A phenylalanine set in a loop and followed by a pair of leucines gave this binding site its character. Beside that greasy loop lay a helical patch of aromatic and aliphatic side chains, with charged residues around the edge. The target was a bacterial polyhydroxyalkanoic acid system protein, possibly a single domain of it, and the binder was a helical miniprotein of 94 residues. All the structures and changes in binding described here came from computation, and none was measured.

Target sequence: MAIDVIKTHGKTLEEAQKVADDLARDLADKFAVNYGWDGDTIVFERMGVHGEIDVNSEVVHVRAQLGFLLSYLEPAVEREVNRYLDEHFA

Starting binder: HDLAGLSPRERRARLAHERRVAREARRLLEALQRRDPDALVEFENAADFLVAFARREGEREPTRLFERTRRGIRAAQRGEAAGFRILDEYLRSQ

The two are predicted to dock like this:
Amino acid sequence: MAIDVIKTHGKTLEEAQKVADDLARDLADKFAVNYGWDGDTIVFERMGVHGEIDVNSEVVHVRAQLGFLLSYLEPAVEREVNRYLDEHFA
Amino acid sequence: HDLAGLSPRERRARLAHERRVAREARRLLEALQRRDPDALVEFENAADFLVAFARREGEREPTRLFERTRRGIRAAQRGEAAGFRILDEYLRSQ
């Protein structure tokens, strides 16, 4: 199972990037991963996890791939991502 | 089709991801079956993470499972046969 969620938003790019950075920090803390920005894309990397958050002025696009040992987490990660996007990117 | 709403490119990417995950799982399971110490460390790191996550979510049964698995990994690292039995049980439950 792979996570792939797209949400439209009415924010400026700067506002959307700030919200996305807050999401990335929460996910990084919760799932013990590192993240960083590559242009307008946040990249998460850890053994067993690869994730990206692409941000532009119209949408935020979250994609994540979890490895076998962490597959237990996949429903919870998807739930957290959808909840956060629904709450902050309305 | 169950993948309705996905373009051919998106469907191909989804399938490629699934194949990559399956290859990773097989390689890791084979290393664990050979009692590779590096695989035990990787498994311990995953178990530590899963314990912390399950506790944070308040999920008692998953927390107990992952804590038991972590004890099994540590026993296996000491060379104890009981540790490897615990890991084998966990792998079969996945």

In the starting model, binder helix 2 supplied most of the interface. Its F43 and A46 rested on target L69, while F49, L50 and F53 covered the patch around target F31, Y72 and L73. Helix 1 passed by target Q65 and F68, and helix 3 leaned on target Y72. Each candidate was made by mutating the current lead, the best binder up to that point, and was judged against it.

The first candidate carried F49E in helix 2, where the phenylalanine had packed against target F31, A32 and L73. Predicted binding was weaker. The variant could not be placed reliably on the target, so there were no new contacts to read. The likely cost was trading an aromatic ring for a carboxylate, which would have to shed water to sit against these nonpolar side chains.

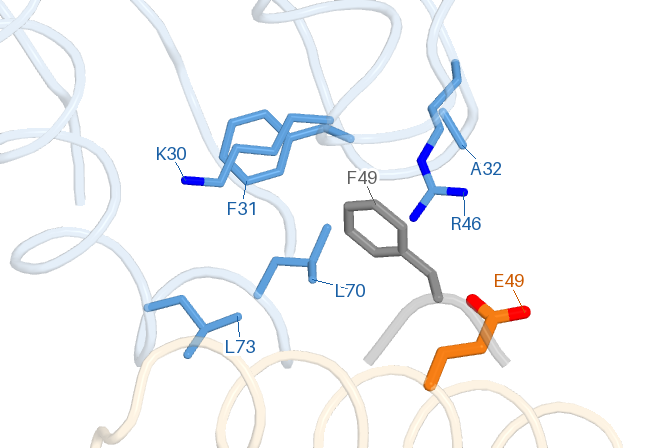
Binder mutation F49E, with the old side chain in gray, the new one in orange, and target residues including F31, A32 and L73 in blue. Throughout, dashed lines are the polar contacts of just the one model drawn; a bond that most other predictions lack is treated as absent in the text.

E24T+E42F+F49Y spanned helices 1 and 2. Binder E24 had only grazed target G48 and G67, E42 had lain against target M47, and F49 had sat on the hydrophobic patch. The modelled interface deteriorated, and no trustworthy pose emerged. The tyrosine hydroxyl may have been awkward to bury, although either of the other mutations could have been responsible.

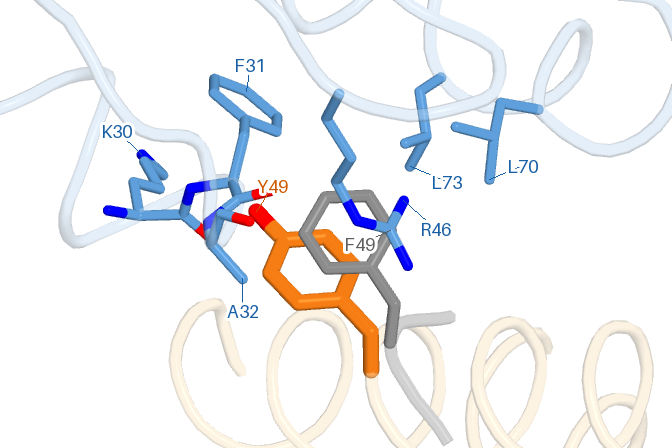
F49Y overlaid on the earlier design's pose, near target F31, A32, R46 and L73.

In F43M+F53H+E57N, all the mutations fell in helix 2. F43 had touched target L69, F53 had nestled among target F31, Y72, L73 and A76, and E57 had just reached target K30 and R79. Predicted binding was much weaker, and the starting design remained the current lead. With no dependable pose to inspect, I suspected F53H most, since a small polar ring is a poor substitute for phenylalanine in such oily surroundings, but its effect was not isolated.

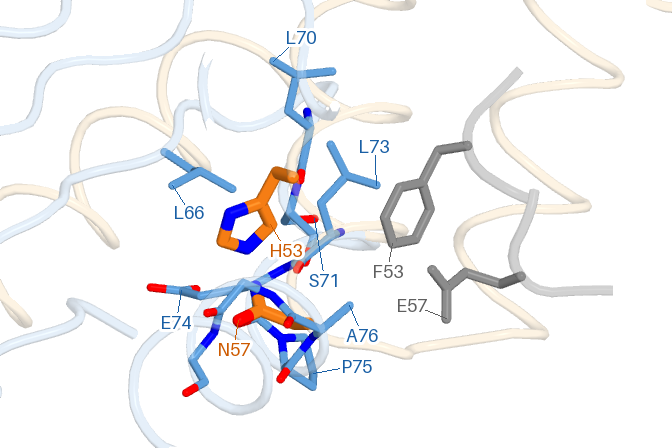
F53H and E57N overlaid on the earlier design's pose, with target residues including L70, L73 and A76.

V21Q+A25K altered successive turns of helix 1. Binder V21 had brushed target L66 and F68, and A25 had rested on F68. The modelled interface improved greatly, and this candidate became the current lead. Both Q21 and K25 now packed against target F68, probably because their longer side chains could lay methylene groups along the ring while leaving their polar tips in water. Elsewhere, binder H17 gained a hydrogen bond to target E74, binder R20 met target Q65, and binder N45 replaced E42 against target M47. The credit belonged to the pair, as neither mutation was tried alone.

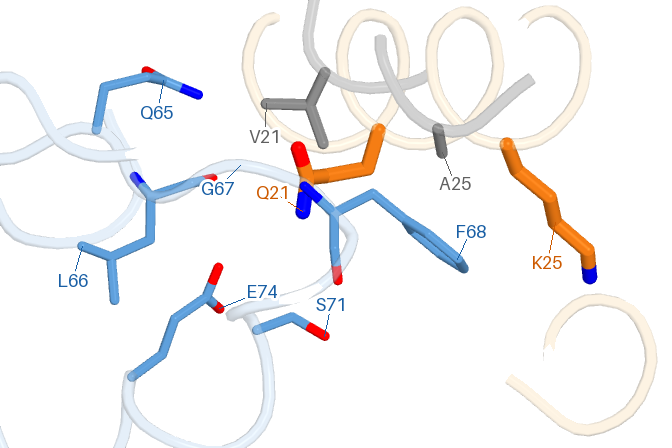
V21Q and A25K beside target Q65, L66, G67 and F68.

Next came R9W, earlier in helix 1, at an arginine that had formed a salt bridge with target D4 and a hydrogen bond to target H61. Predicted binding was essentially unchanged, and the mutation was not kept. The tryptophan found no lasting contact, which suggested that the arginine's polar interactions had been worth little, as is common for those exposed to water.

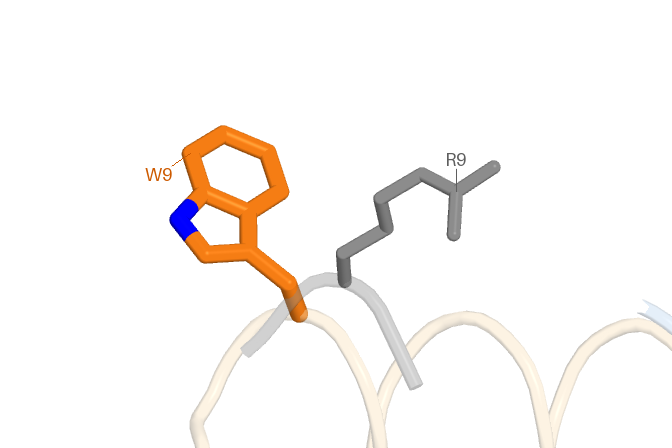
R9W, with the earlier binder superposed on the new pose and no target residue near enough to show.

R9E+Q21A+N45S changed that same arginine, the glutamine on target F68, and a helix 2 asparagine that had hydrogen-bonded to target R46 and touched target M47. This combination weakened predicted binding. E9 made no stable contact, A21 still touched F68, and S45 hydrogen-bonded to R46 but no longer packed against M47. Binder V41 picked up M47, binder H17 moved its hydrogen bond from target Q65 to the backbone of target M1, and binder R20 left Q65. The shorter side chains at 21 and 45 may have covered the target less well, though the charge reversal at 9 could also have contributed.

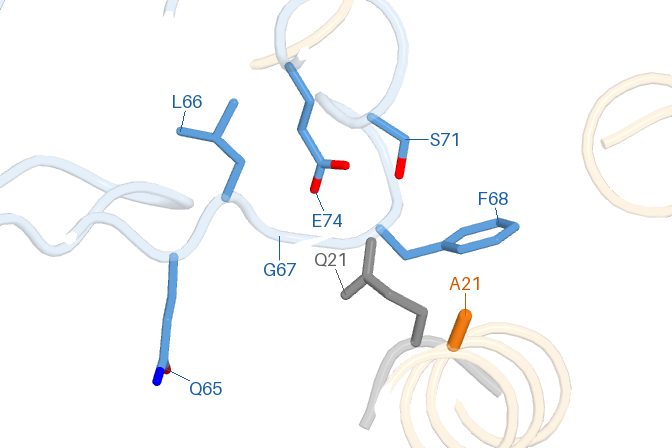
Q21A with target L66, G67, F68 and their neighbours.

With R9Q, the arginine that had paired with target D4 and H61 became a neutral amide. The modelled interface was about as good as before, and the current lead stood. Like tryptophan, glutamine made no persistent contact. That such different side chains were both tolerated argued that binder position 9 contributed little.

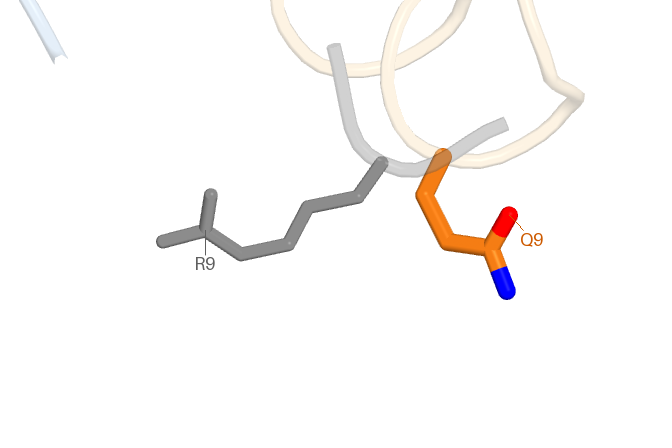
R9Q, with the earlier binder superposed on the new pose and no target residue within drawing range.

Q21F+F66L replaced the helix 1 glutamine lying on target F68 and the helix 3 phenylalanine lying on target Y72. Predicted binding became far weaker. F21 reached target F68, S71 and E74, but the new leucine at binder position 66 lost hold of Y72, and binder H17 lost its hydrogen bond to target Q65. Uncovering Y72 may have been costly, or the rigid ring at 21 may have pushed helix 1 out of place. Either way, the broader contact at 21 did not make a better design.

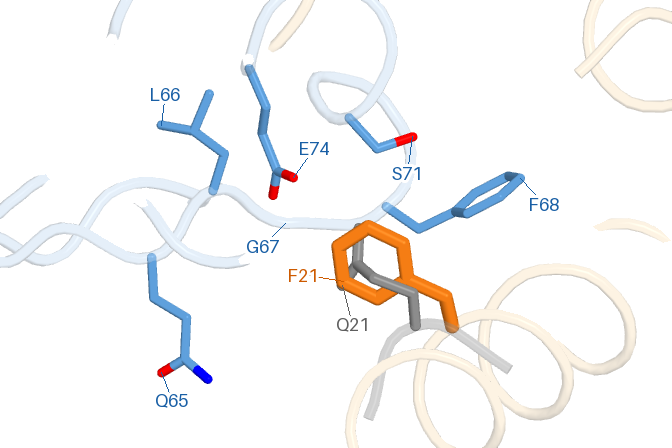
Q21F among target F68, S71 and E74.

N45D exchanged an amide for a carboxylate in helix 2, where the asparagine had hydrogen-bonded to target R46 and rested on target M47. Predicted binding was stronger, and the mutation was carried forward in a new current lead. D45 kept the packing on M47 and formed a salt bridge with R46. Because asparagine and aspartate are almost the same shape, the gain most plausibly came from placing a negative charge opposite the arginine.

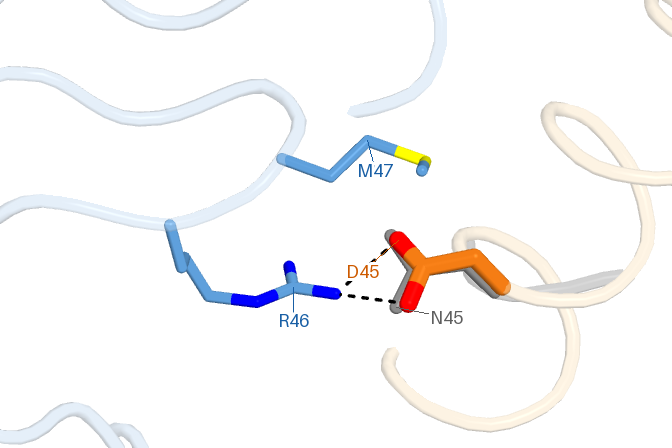
N45D next to target R46 and M47.

The candidate H17M+F53L+E59I involved helix 1, helix 2 and the loop after it. In the current lead, H17 had touched target M1, F53 had contacted target F31, Y72, L73 and A76, and E59 had hydrogen-bonded to Y72. The modelled interface deteriorated sharply. L53 retained F31 and L73 alone, I59 settled on A76 without the bond to Y72, and M17 touched target A2. Binder Q21 gained a hydrogen bond to the backbone of target L66, while binder E57 came close to the like charge of target E80. Loosening the grip on Y72 seemed a reasonable explanation, but the blame could not be divided among the mutations.

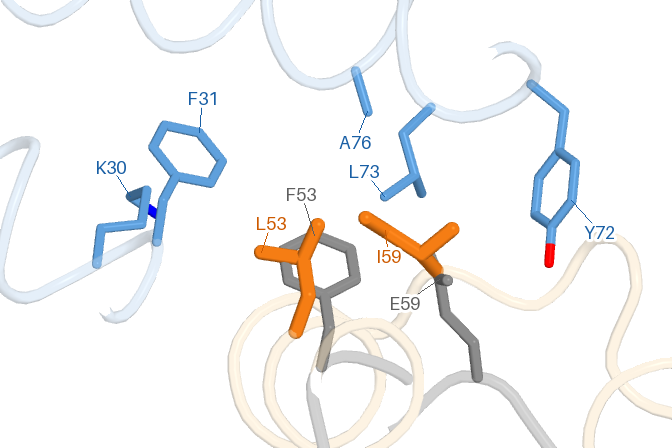
F53L and E59I with target F31, Y72, L73 and A76.

R14Y concerned a helix 1 arginine that had made no consistent contact with the target. It left predicted binding about where it was and was not adopted. The tyrosine did not engage the target either, as might be expected outside the interface. Binder F53 slipped off target A76 at no evident cost.

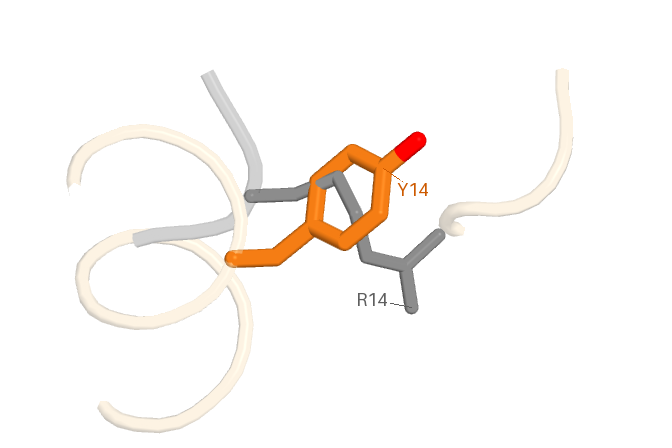
R14Y on the binder, with no target residue close enough to appear.

In K25R+L28A+I73A, binder K25 had packed against target F68 and binder L28 against target L69, whereas I73 in helix 3 had had no regular partner on the target. The modelled interface improved, and all three mutations passed into the current lead. R25 stayed on F68, and neither alanine made a stable contact. Binder Q21 gained a hydrogen bond to the backbone of target L66, binder E42 moved onto target L69, and binder L91 came off F68. The flat guanidinium group may have suited the ring, or the smaller side chains may have let the helices settle differently. The contacts did not distinguish these possibilities.

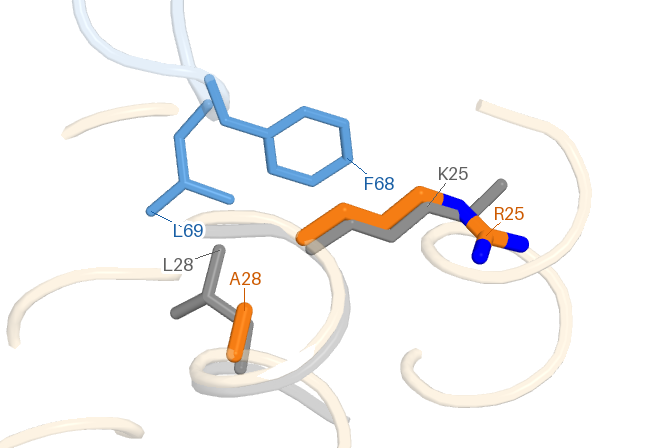
K25R and L28A beside target F68 and L69.

F43W enlarged the helix 2 ring that had rested on target L69. The result was much weaker predicted binding. W43 still touched L69, but binder H17 lost its hydrogen bond to target Q65 and binder F49 lost its packing on target R46. These losses away from the mutation suggested that the indole was too bulky for the space and disturbed the seating of the whole binder.

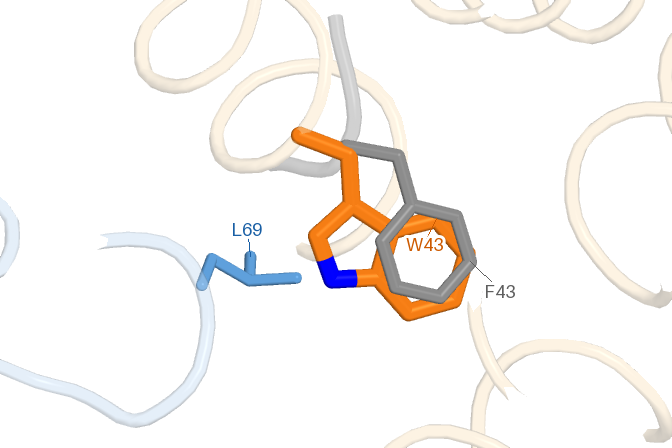
F43W against target L69.

E42R+F43N+L50Y also lay in helix 2. E42 had touched target M47 and L69, F43 had shared L69, and L50 had fitted among target L70, Y72 and L73. Here the modelled interface deteriorated severely, and the binder had no well-defined placement. A polar amide against L69, a large phenol in a leucine's space and a positive charge in the vicinity of target R46 were all plausible causes that could not be told apart.

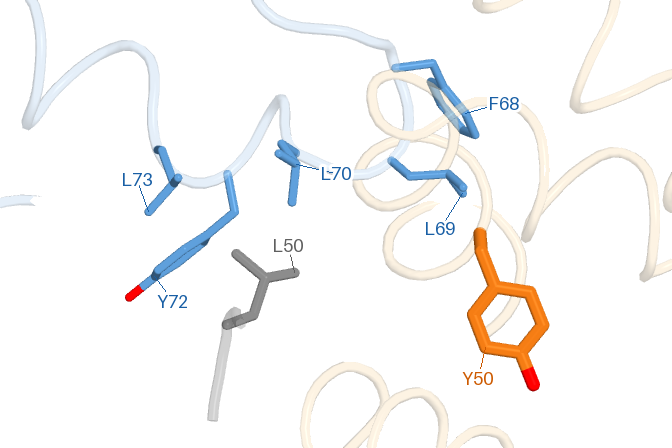
L50Y overlaid on the earlier design's pose, near target L69, L70, Y72 and L73.

D45S put a serine where the binder's aspartate had paired with target R46 and packed against target M47. Predicted binding was far weaker. S45 made only glancing contact with those residues, the binder shifted on the target, and its E42 lost target L69. Together with N45D, this suggested that both the charge and the reach of aspartate helped hold helix 2 in register.

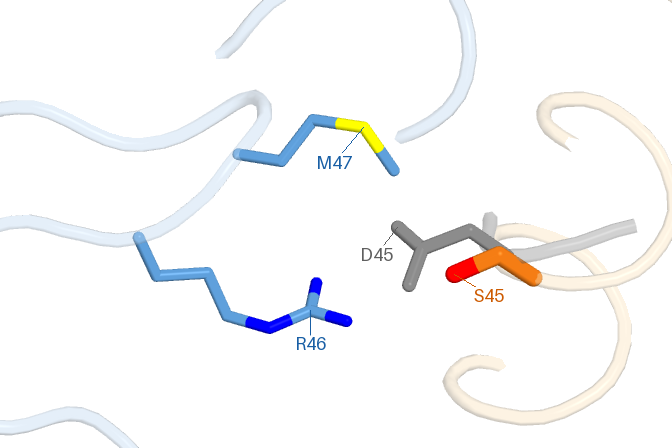
D45S next to target R46 and M47.

R25Y introduced an aromatic ring in helix 1, where the arginine had lain on target F68. The modelled interface deteriorated. Y25 also packed against F68, binder L91 returned to that ring, and binder H17 touched target M1. However, binder Q21 lost its bond to the backbone of target L66, and binder F53 left target A76. A flexible side chain probably fitted beside F68 with less disturbance to its neighbours than a stiff ring did, and the lost charge may also have mattered.

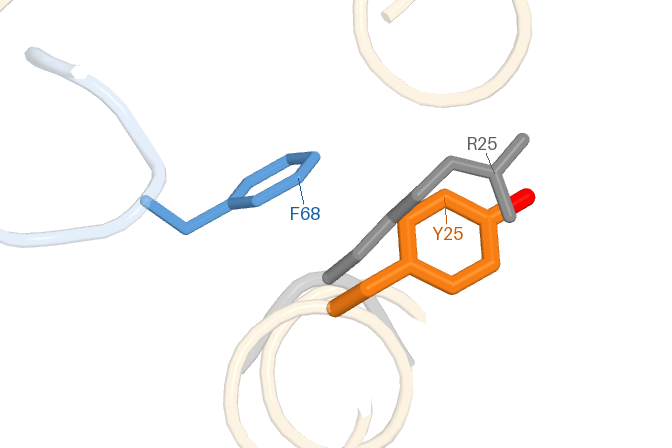
R25Y beside target F68.

F49Y+E57H+F66V spanned helices 2 and 3. F49 had by now been packing against target R46, L70 and L73, E57 had formed a salt bridge with target K30, and binder F66 had rested on target Y72. Predicted binding came out weaker, so the current lead was retained. Y49 kept its packing and added a hydrogen bond to the backbone of target F31, H57 touched and hydrogen-bonded to K30, and V66 still met Y72. Meanwhile, binder F53 lost Y72, binder R56 lost its bond to the K30 backbone, and binder H17 exchanged packing on target A2 for a bond to the backbone of target M1. The new hydrogen bonds apparently did not repay the lost salt bridge and thinner packing around Y72, although no single mutation could be blamed.

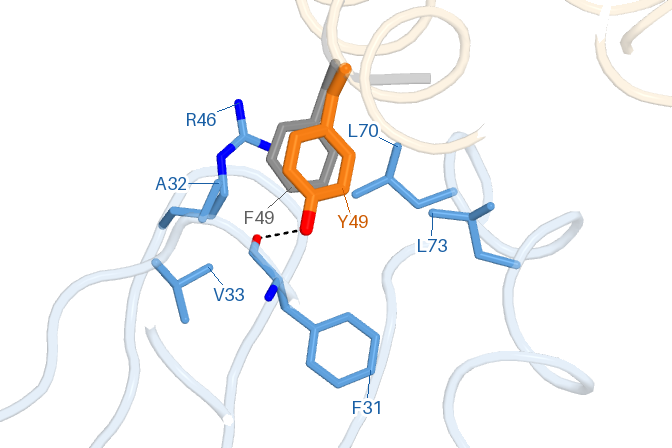
F49Y with target F31, R46, L70 and L73.

The best design overall was the one produced by K25R+L28A+I73A. It differed from the start by V21Q+A25R+L28A+N45D+I73A, its interface was modelled with confidence, and its predicted binding was far stronger than that of the starting binder.

Final binder: HDLAGLSPRERRARLAHERRQARERRRALEALQRRDPDALVEFEDAADFLVAFARREGEREPTRLFERTRRGARAAQRGEAAGFRILDEYLRSQ

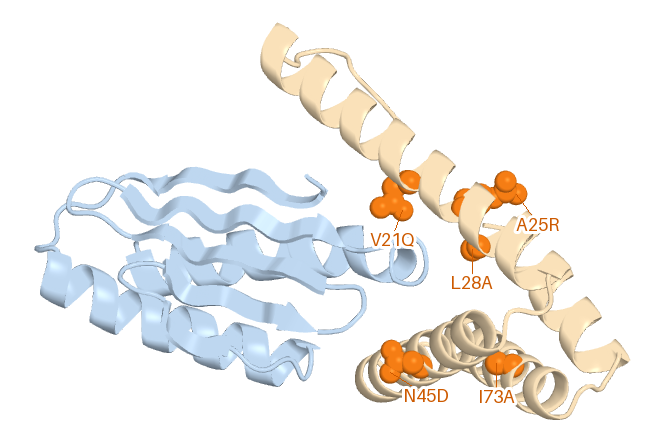
The whole final complex, with the target in pale blue, the binder in pale orange, and side chains that differ from the start as orange spheres.

The predictions favored a binder with a closely fitted hydrophobic face on helix 2. That meant F43 on target L69, and F49, L50 and F53 across target F31, L70, Y72 and L73, with binder E59 and F66 also holding Y72. Every candidate that altered these residues fared worse, although only a negative charge at 49 and extra bulk at 43 were tested alone. Beside this core, the clearest preference was for aspartate at binder position 45, opposite target R46, where asparagine did less well and serine much less well.

Around target F68, the models favored long, flexible side chains with polar ends, namely glutamine at binder position 21 and lysine or arginine at 25. Aromatic replacements there were best avoided, on direct evidence at 25 and only from a double mutant at 21. Binder positions 9 and 14 were indifferent to the single mutations tried, and alanine was acceptable at 28 and 73 alongside R25. Overall, predicted binding was strongest when snug nonpolar packing at the centre was flanked by flexible side chains on target F68 and a negative charge at target R46.